Designing a nanobody against SarZ

How can a binder hold a helical surface where oily side chains lie among charged and polar ones? It has to cover the nonpolar parts without leaving polar groups buried and unpaired. Here that surface belongs to the HTH-type transcriptional regulator SarZ, and the binder is a nanobody with three binding loops, CDR1 to CDR3. All structures and outcomes below are computed predictions, not measurements.

The target sequence: MMAEISFLENQVCFAMYSATNAMIRQYRPLLQAYDLTYPQFIVLLALYEKDNVSISEIGQKTLFDSGTLTPIIKKLEEKAFLKRIVVKEDERMKKVVLLDKALSKKDEIISIPFKLACSLGMDPNDLVAIHNLSHRFLKSLETAKSECLSN

The starting nanobody: EVQLLESGGGEVQPGGSLRLSCAASGFTVSTSLMSWYRQAPGKQREWVSVIISDGSTGYAESVKGRFTISRDNAKNTLYLQMSSLRAEDTAVYYCAKLEGDLLRGFANGRMYWGQGTLVTVKP

Residues are numbered sequentially along each chain, not by an antibody scheme. Every mutation is in the binder, and each trial is compared with the working design, the best one so far.

We begin with Gly100Thr in CDR3, where the glycine has no steady contact with SarZ. Is this a gain, a loss or neutral for predicted binding? It is a gain, and we keep it. Thr100 grazes target Phe114, and binder Leu103 now rests against target Tyr48. Threonine is less flexible than glycine, so it may steady the loop.

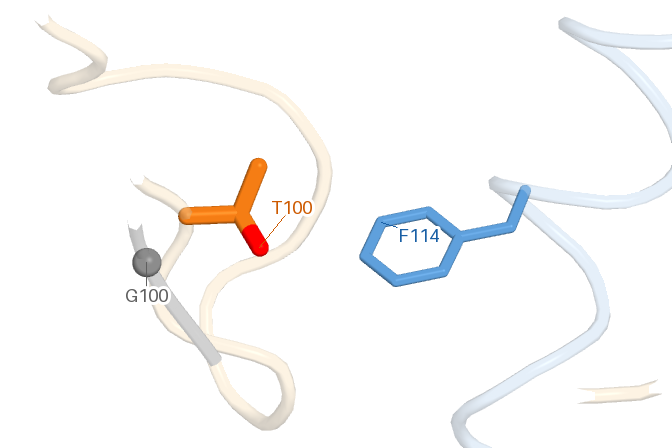
Gly100Thr beside target Phe114, with the old side chain gray, the new one orange and target residues blue. Dashes in these pictures mark polar contacts in a single prediction; the text counts only contacts that most of the models share.

Next come Ile52Leu in CDR2 and Leu103Val, Arg104Lys and Gly109Asp in CDR3. Ile52 lies against target Phe114, Leu103 meets target Tyr48 and Ile110, Arg104 forms a salt bridge with target Glu49, and Gly109 brushes target Val128. What do these mutations do to predicted affinity? They lower it, and we discard them. The variant has no reliable placement on SarZ, so contacts cannot tell us why.

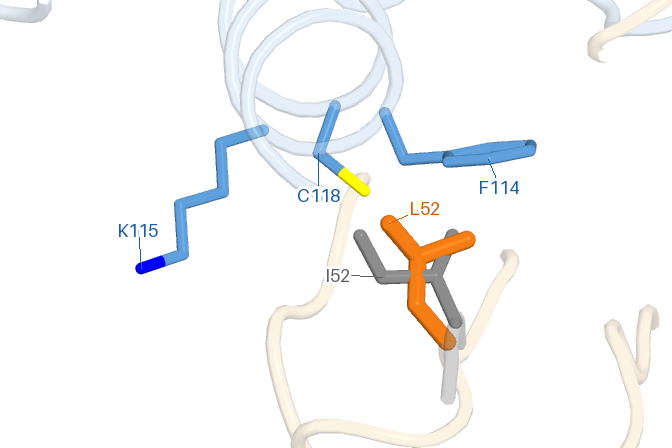
Ile52Leu with target Phe114, Lys115 and Cys118.

Now take Gly58Asp in CDR2 with Leu103Ile and Gly105Leu in CDR3. The glycines lightly touch target Cys118 and Phe114 respectively, while Leu103 leans on target Tyr48 and Ile110. Is stronger binding predicted? No, it weakens greatly, and no dependable bound structure emerges. The glycine sites may lack room for side chains, though no mutation is tested alone.

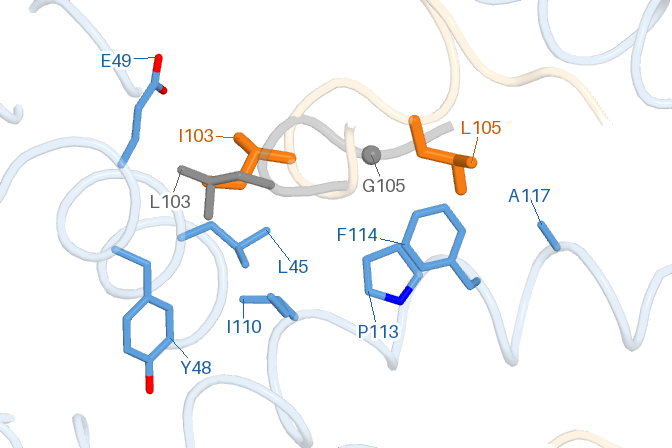
Leu103Ile and Gly105Leu near target Tyr48, Ile110 and Phe114.

Leu102Tyr, Leu103Gly and Gly109Ile all fall in CDR3. Leu102 sits on target Phe114, Leu103 on target Tyr48 and Ile110, and Gly109 just reaches target Val128. Should we expect a gain, a loss or no change? The prediction is a loss. Tyr102 still covers target Phe114 and Ile109 presses on target Val128, but Gly103 has no lasting contact. Added packing in one place does not guarantee a better whole.

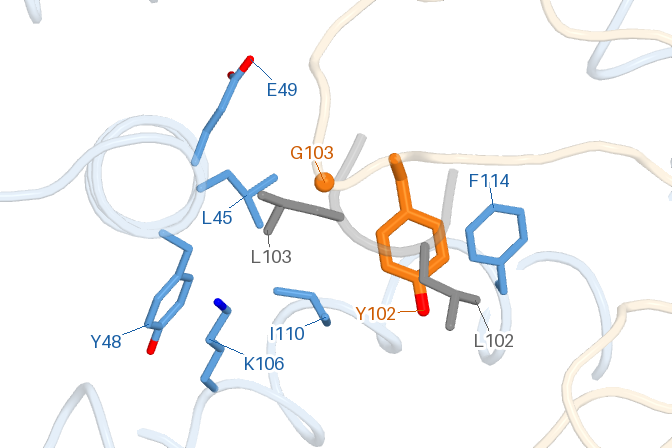
Leu102Tyr and Leu103Gly near target Tyr48, Ile110 and Phe114.

Leu33Phe, Tyr59Trp and Leu102Pro change CDR1, CDR2 and CDR3 respectively. Leu33 rests on target Pro124, Tyr59 skims target Gly121, and Leu102 lies on target Phe114. What happens to modelled affinity? It rises, and all three join the working design. Phe33 spans target Phe114 and Pro124, while binder Val50 loses its contact with that proline. Trp59 still skims target Gly121, and Pro102 lightly meets target Ile110 and Phe114. The bridging ring may help, as may proline's stiffness, but we cannot divide the credit.

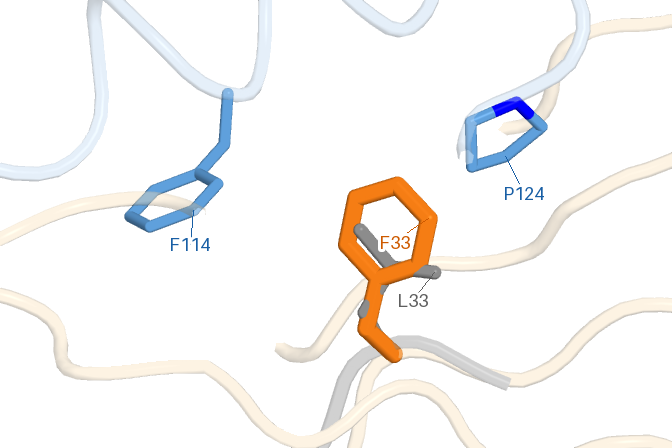
Leu33Phe with target Phe114 and Pro124.

Consider Ser56Gly in CDR2 with Asp101Glu in CDR3. Ser56 makes faint contact with target Lys115 and Cys118, and Asp101 with target Phe114. Does the pair strengthen computed binding? No, it weakens it. Gly56 retains only the touch on Cys118, and Glu101 still grazes Phe114. Losing a hydroxyl near the target's lysine could matter, although the longer glutamate could too.

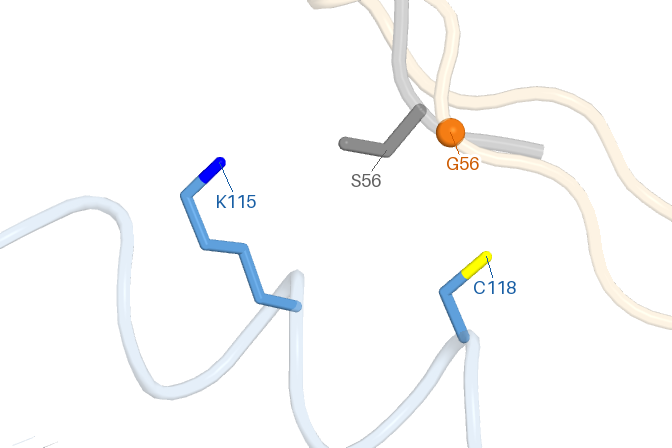
Ser56Gly with target Lys115 and Cys118.

Ile52Phe and Leu98His introduce rings. Ile52 now nestles against target Phe114, Lys115 and Cys118, and Leu98 in CDR3 against target Val128. Is the predicted result a gain, a loss or neutral? It is a large loss. Phe52 meets target Phe114, Ala117 and Cys118, and His98 moves to target Pro124. The nanobody shifts, pulling its Phe33 and Thr100 off target Phe114 and its Leu103 off target Ile110. The new shapes seem to fit only at their neighbours' expense.

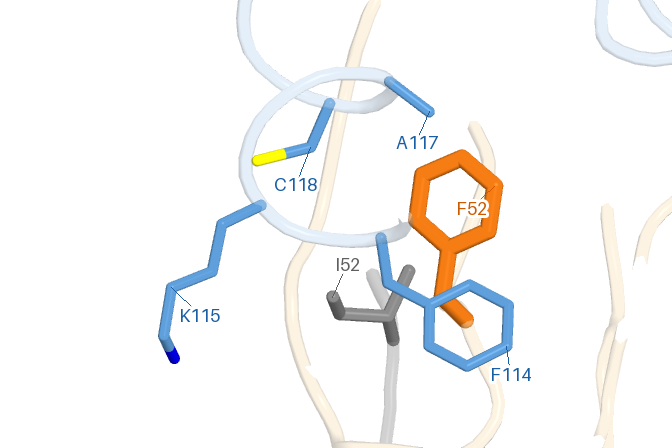
Ile52Phe with target Phe114, Lys115, Ala117 and Cys118.

Ile52Leu with Asp101Ile replaces the same isoleucine on target Phe114, Lys115 and Cys118, plus the aspartate at the edge of Phe114. What does this do to expected affinity? It lowers it sharply, leaving the bound arrangement uncertain. Leucine matches isoleucine in size but branches differently, so shape may matter here, as may the lost charge at 101.

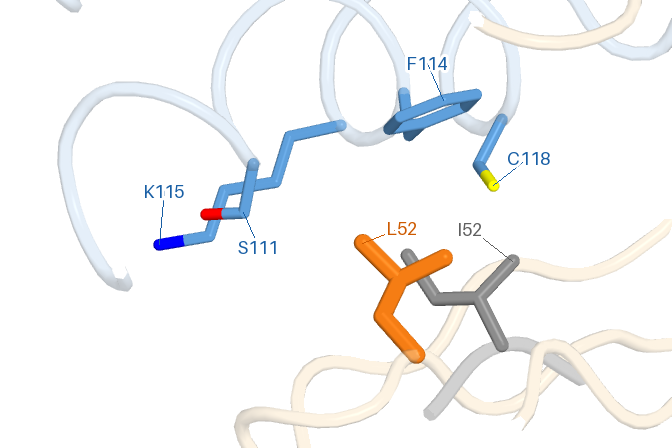
Ile52Leu with target Ser111, Phe114, Lys115 and Cys118.

Another trial pairs Ile52Phe with Met111Leu. Ile52 has those same partners, and Met111 in CDR3 lies against target Asn125. Does tighter binding result? No, it is predicted to be far weaker. Without a trustworthy structure we have no new contacts to read, but suspicion of changes at binder position 52 grows.

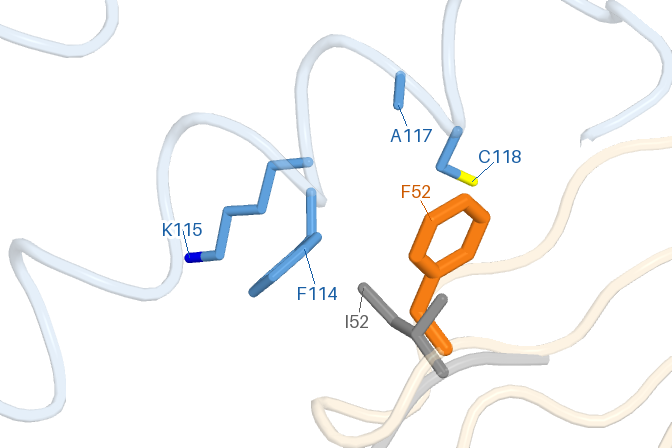
Ile52Phe near target Phe114, Lys115, Ala117 and Cys118.

Trp59Thr, Pro102Thr, Gly105Phe and Gly109Val replace residues with only glancing contacts: Trp59 with target Gly121, Pro102 with target Ile110 and Phe114, Gly105 with target Phe114, and Gly109 with target Val128. Is this a gain, a loss or neither? It is a large predicted loss. The threonines keep the light contacts, Phe105 settles on target Pro113, and Val109 on target Val128. However, binder Leu98 loses its packing with Val128, and binder Thr100 with Phe114. Bulk at the glycine sites may displace the rest of CDR3.

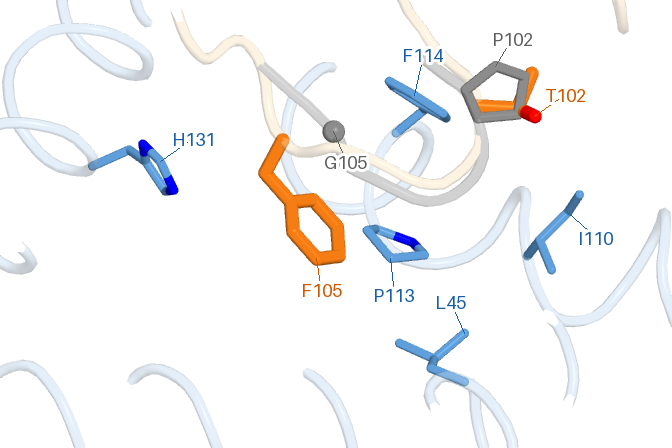
Gly105Phe and Pro102Thr near target Ile110, Pro113 and Phe114.

Trp59Tyr restores the original residue beside target Gly121, while Leu98Phe replaces the leucine on target Val128. How does predicted affinity respond? It holds about steady, and the working design stays as it is. Tyr59 still brushes Gly121, and Phe98 turns to target Pro124. Binder Phe106 trades target Phe114 for Pro124, and binder Leu103 reaches target Glu49. These exchanges may roughly cancel.

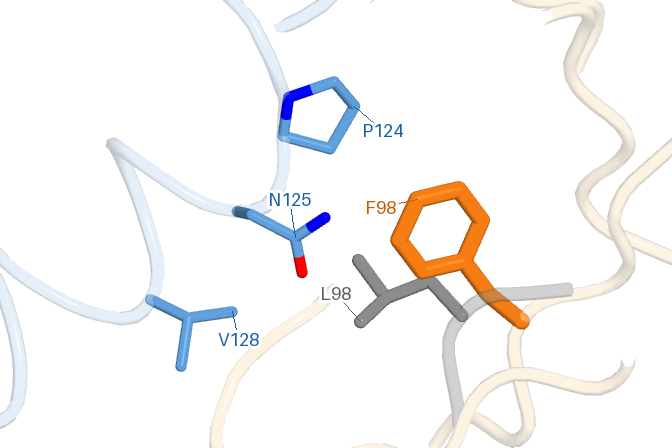
Leu98Phe with target Pro124, Asn125 and Val128.

Now try Ser53Ala and Gly109Ala. Ser53 in CDR2 has no consistent target contact, and Gly109 grazes target Val128. Is binding predicted to strengthen? Yes, and we keep both. The contacts do not explain it: Ala53 stays clear of SarZ, Ala109 only grazes Val128, and binder Leu98 loses its hold there. Alanine might favor a useful loop shape.

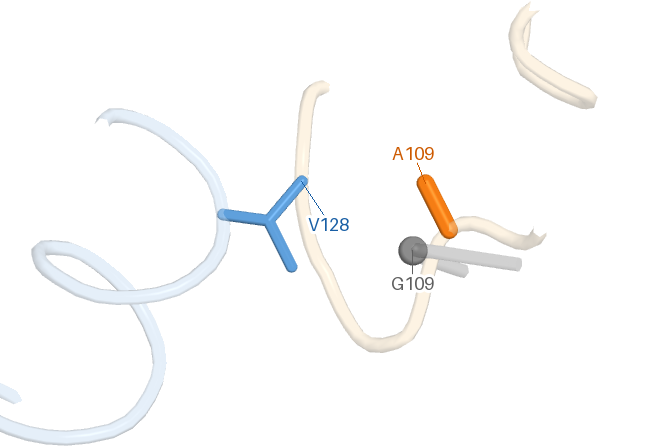
Gly109Ala beside target Val128.

Thr57Asp in CDR2 arrives with Glu99Asp, Ala107Leu and Arg110Lys in CDR3. Thr57 skims target Cys118, Ala107 rests on target His131, and the other two make no steady contact. Would you call this a gain, a loss or neutral? It is a predicted gain, and all four carry forward. Leu107 lies along target His131, Asn132 and His135, with a backbone hydrogen bond to His131. Binder Phe106 gains packing and a backbone hydrogen bond with that histidine, and binder Leu98 regains target Val128. Contacts at the other mutated sites are unchanged, so leucine's longer reach along the helix is a likely but unproven cause.

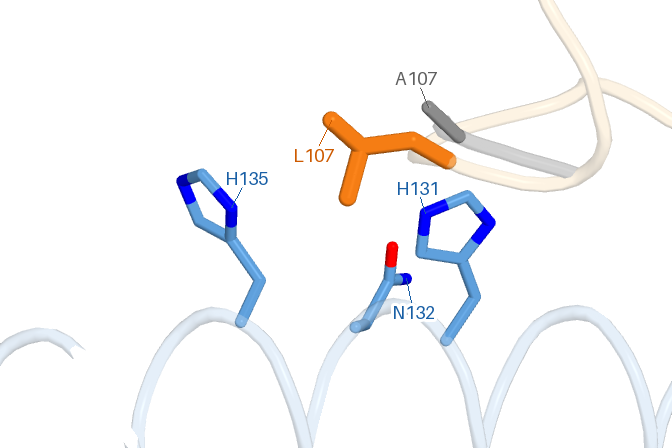
Ala107Leu with target His131, Asn132 and His135.

Leu103Thr puts a smaller, polar residue in place of the leucine lying on target Ile110. What does it do to computed affinity? Nothing meaningful, so the working design keeps leucine. Thr103 only brushes Ile110, which suggests that close packing here adds little, and cautions against blaming this position for earlier losses.

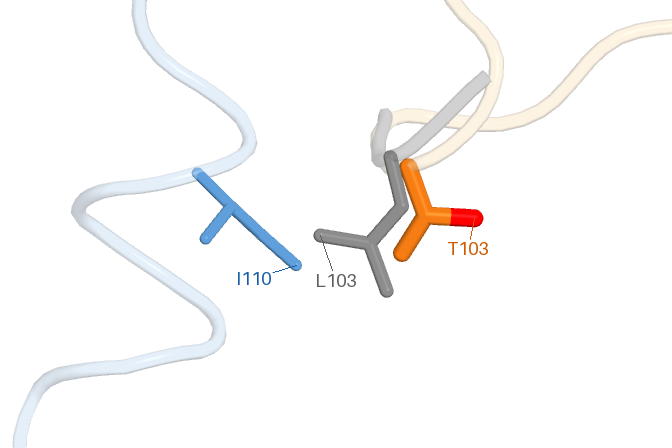
Leu103Thr beside target Ile110.

Take Ile52Lys, Asp101Ala and Phe106Trp together. Ile52 contacts target Phe114, Lys115 and Cys118, and Asp101 skims Phe114. Phe106 in CDR3 sits among target Phe114, Ala117, Leu127, Val128 and His131, with a backbone hydrogen bond to the last. Does this set bring stronger predicted binding? No, it falls steeply, with no credible placement on SarZ. A charge in a largely oily spot and an oversized ring are both plausible causes.

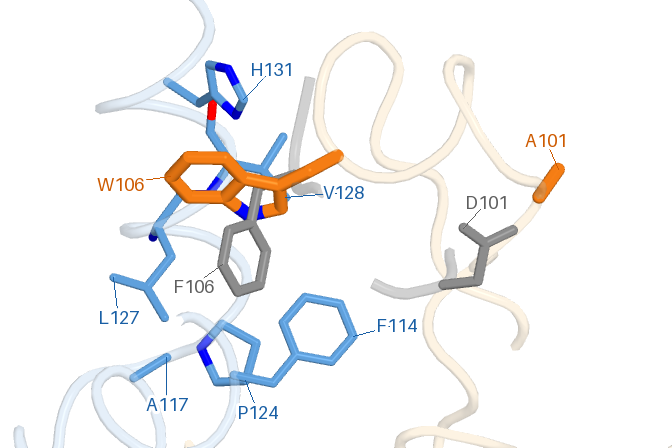
Phe106Trp and Asp101Ala, laid onto the earlier design's pose, near target Phe114, Ala117, Leu127, Val128 and His131.

The best design overall carries Leu33Phe, Ser53Ala, Thr57Asp, Tyr59Trp, Glu99Asp, Gly100Thr, Leu102Pro, Ala107Leu, Gly109Ala and Arg110Lys. It is predicted to bind far better than the start, with a confidently modelled interface.

Its sequence: EVQLLESGGGEVQPGGSLRLSCAASGFTVSTSFMSWYRQAPGKQREWVSVIIADGSDGWAESVKGRFTISRDNAKNTLYLQMSSLRAEDTAVYYCAKLDTDPLRGFLNAKMYWGQGTLVTVKP

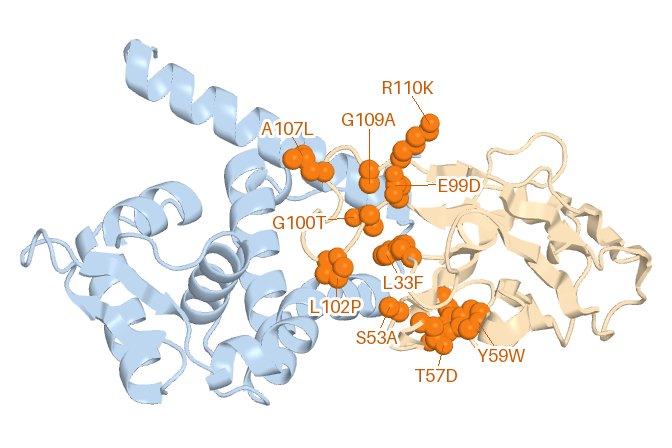
The final complex, with SarZ pale blue, the nanobody pale orange and side chains that differ from the start as orange spheres.

So what does SarZ want from a binder? The predictions favor well-fitted nonpolar side chains around target Phe114: binder Phe33 bridging to target Pro124, Ile52 reaching target Cys118, and Phe106 extending to target Leu127 and Val128, with binder Thr100 and Pro102 alongside. They also favor a leucine at binder position 107 along target His131 to His135, supported by backbone hydrogen bonds from CDR3.

Polar groups need partners too. In the final model, binder Asp54 forms a salt bridge and Ser56 a hydrogen bond with target Lys115. The nanobody's framework supplies Tyr37, which hydrogen bonds to target Asp123 and Asn125, and Trp47, which covers target Gly121 through Pro124.

The predictions argue against replacing binder Ile52 or Asp101, and for keeping binder positions 105 and 109 small, although these lessons come from combined mutations. Above all, they discourage added bulk that makes a new contact by displacing established ones.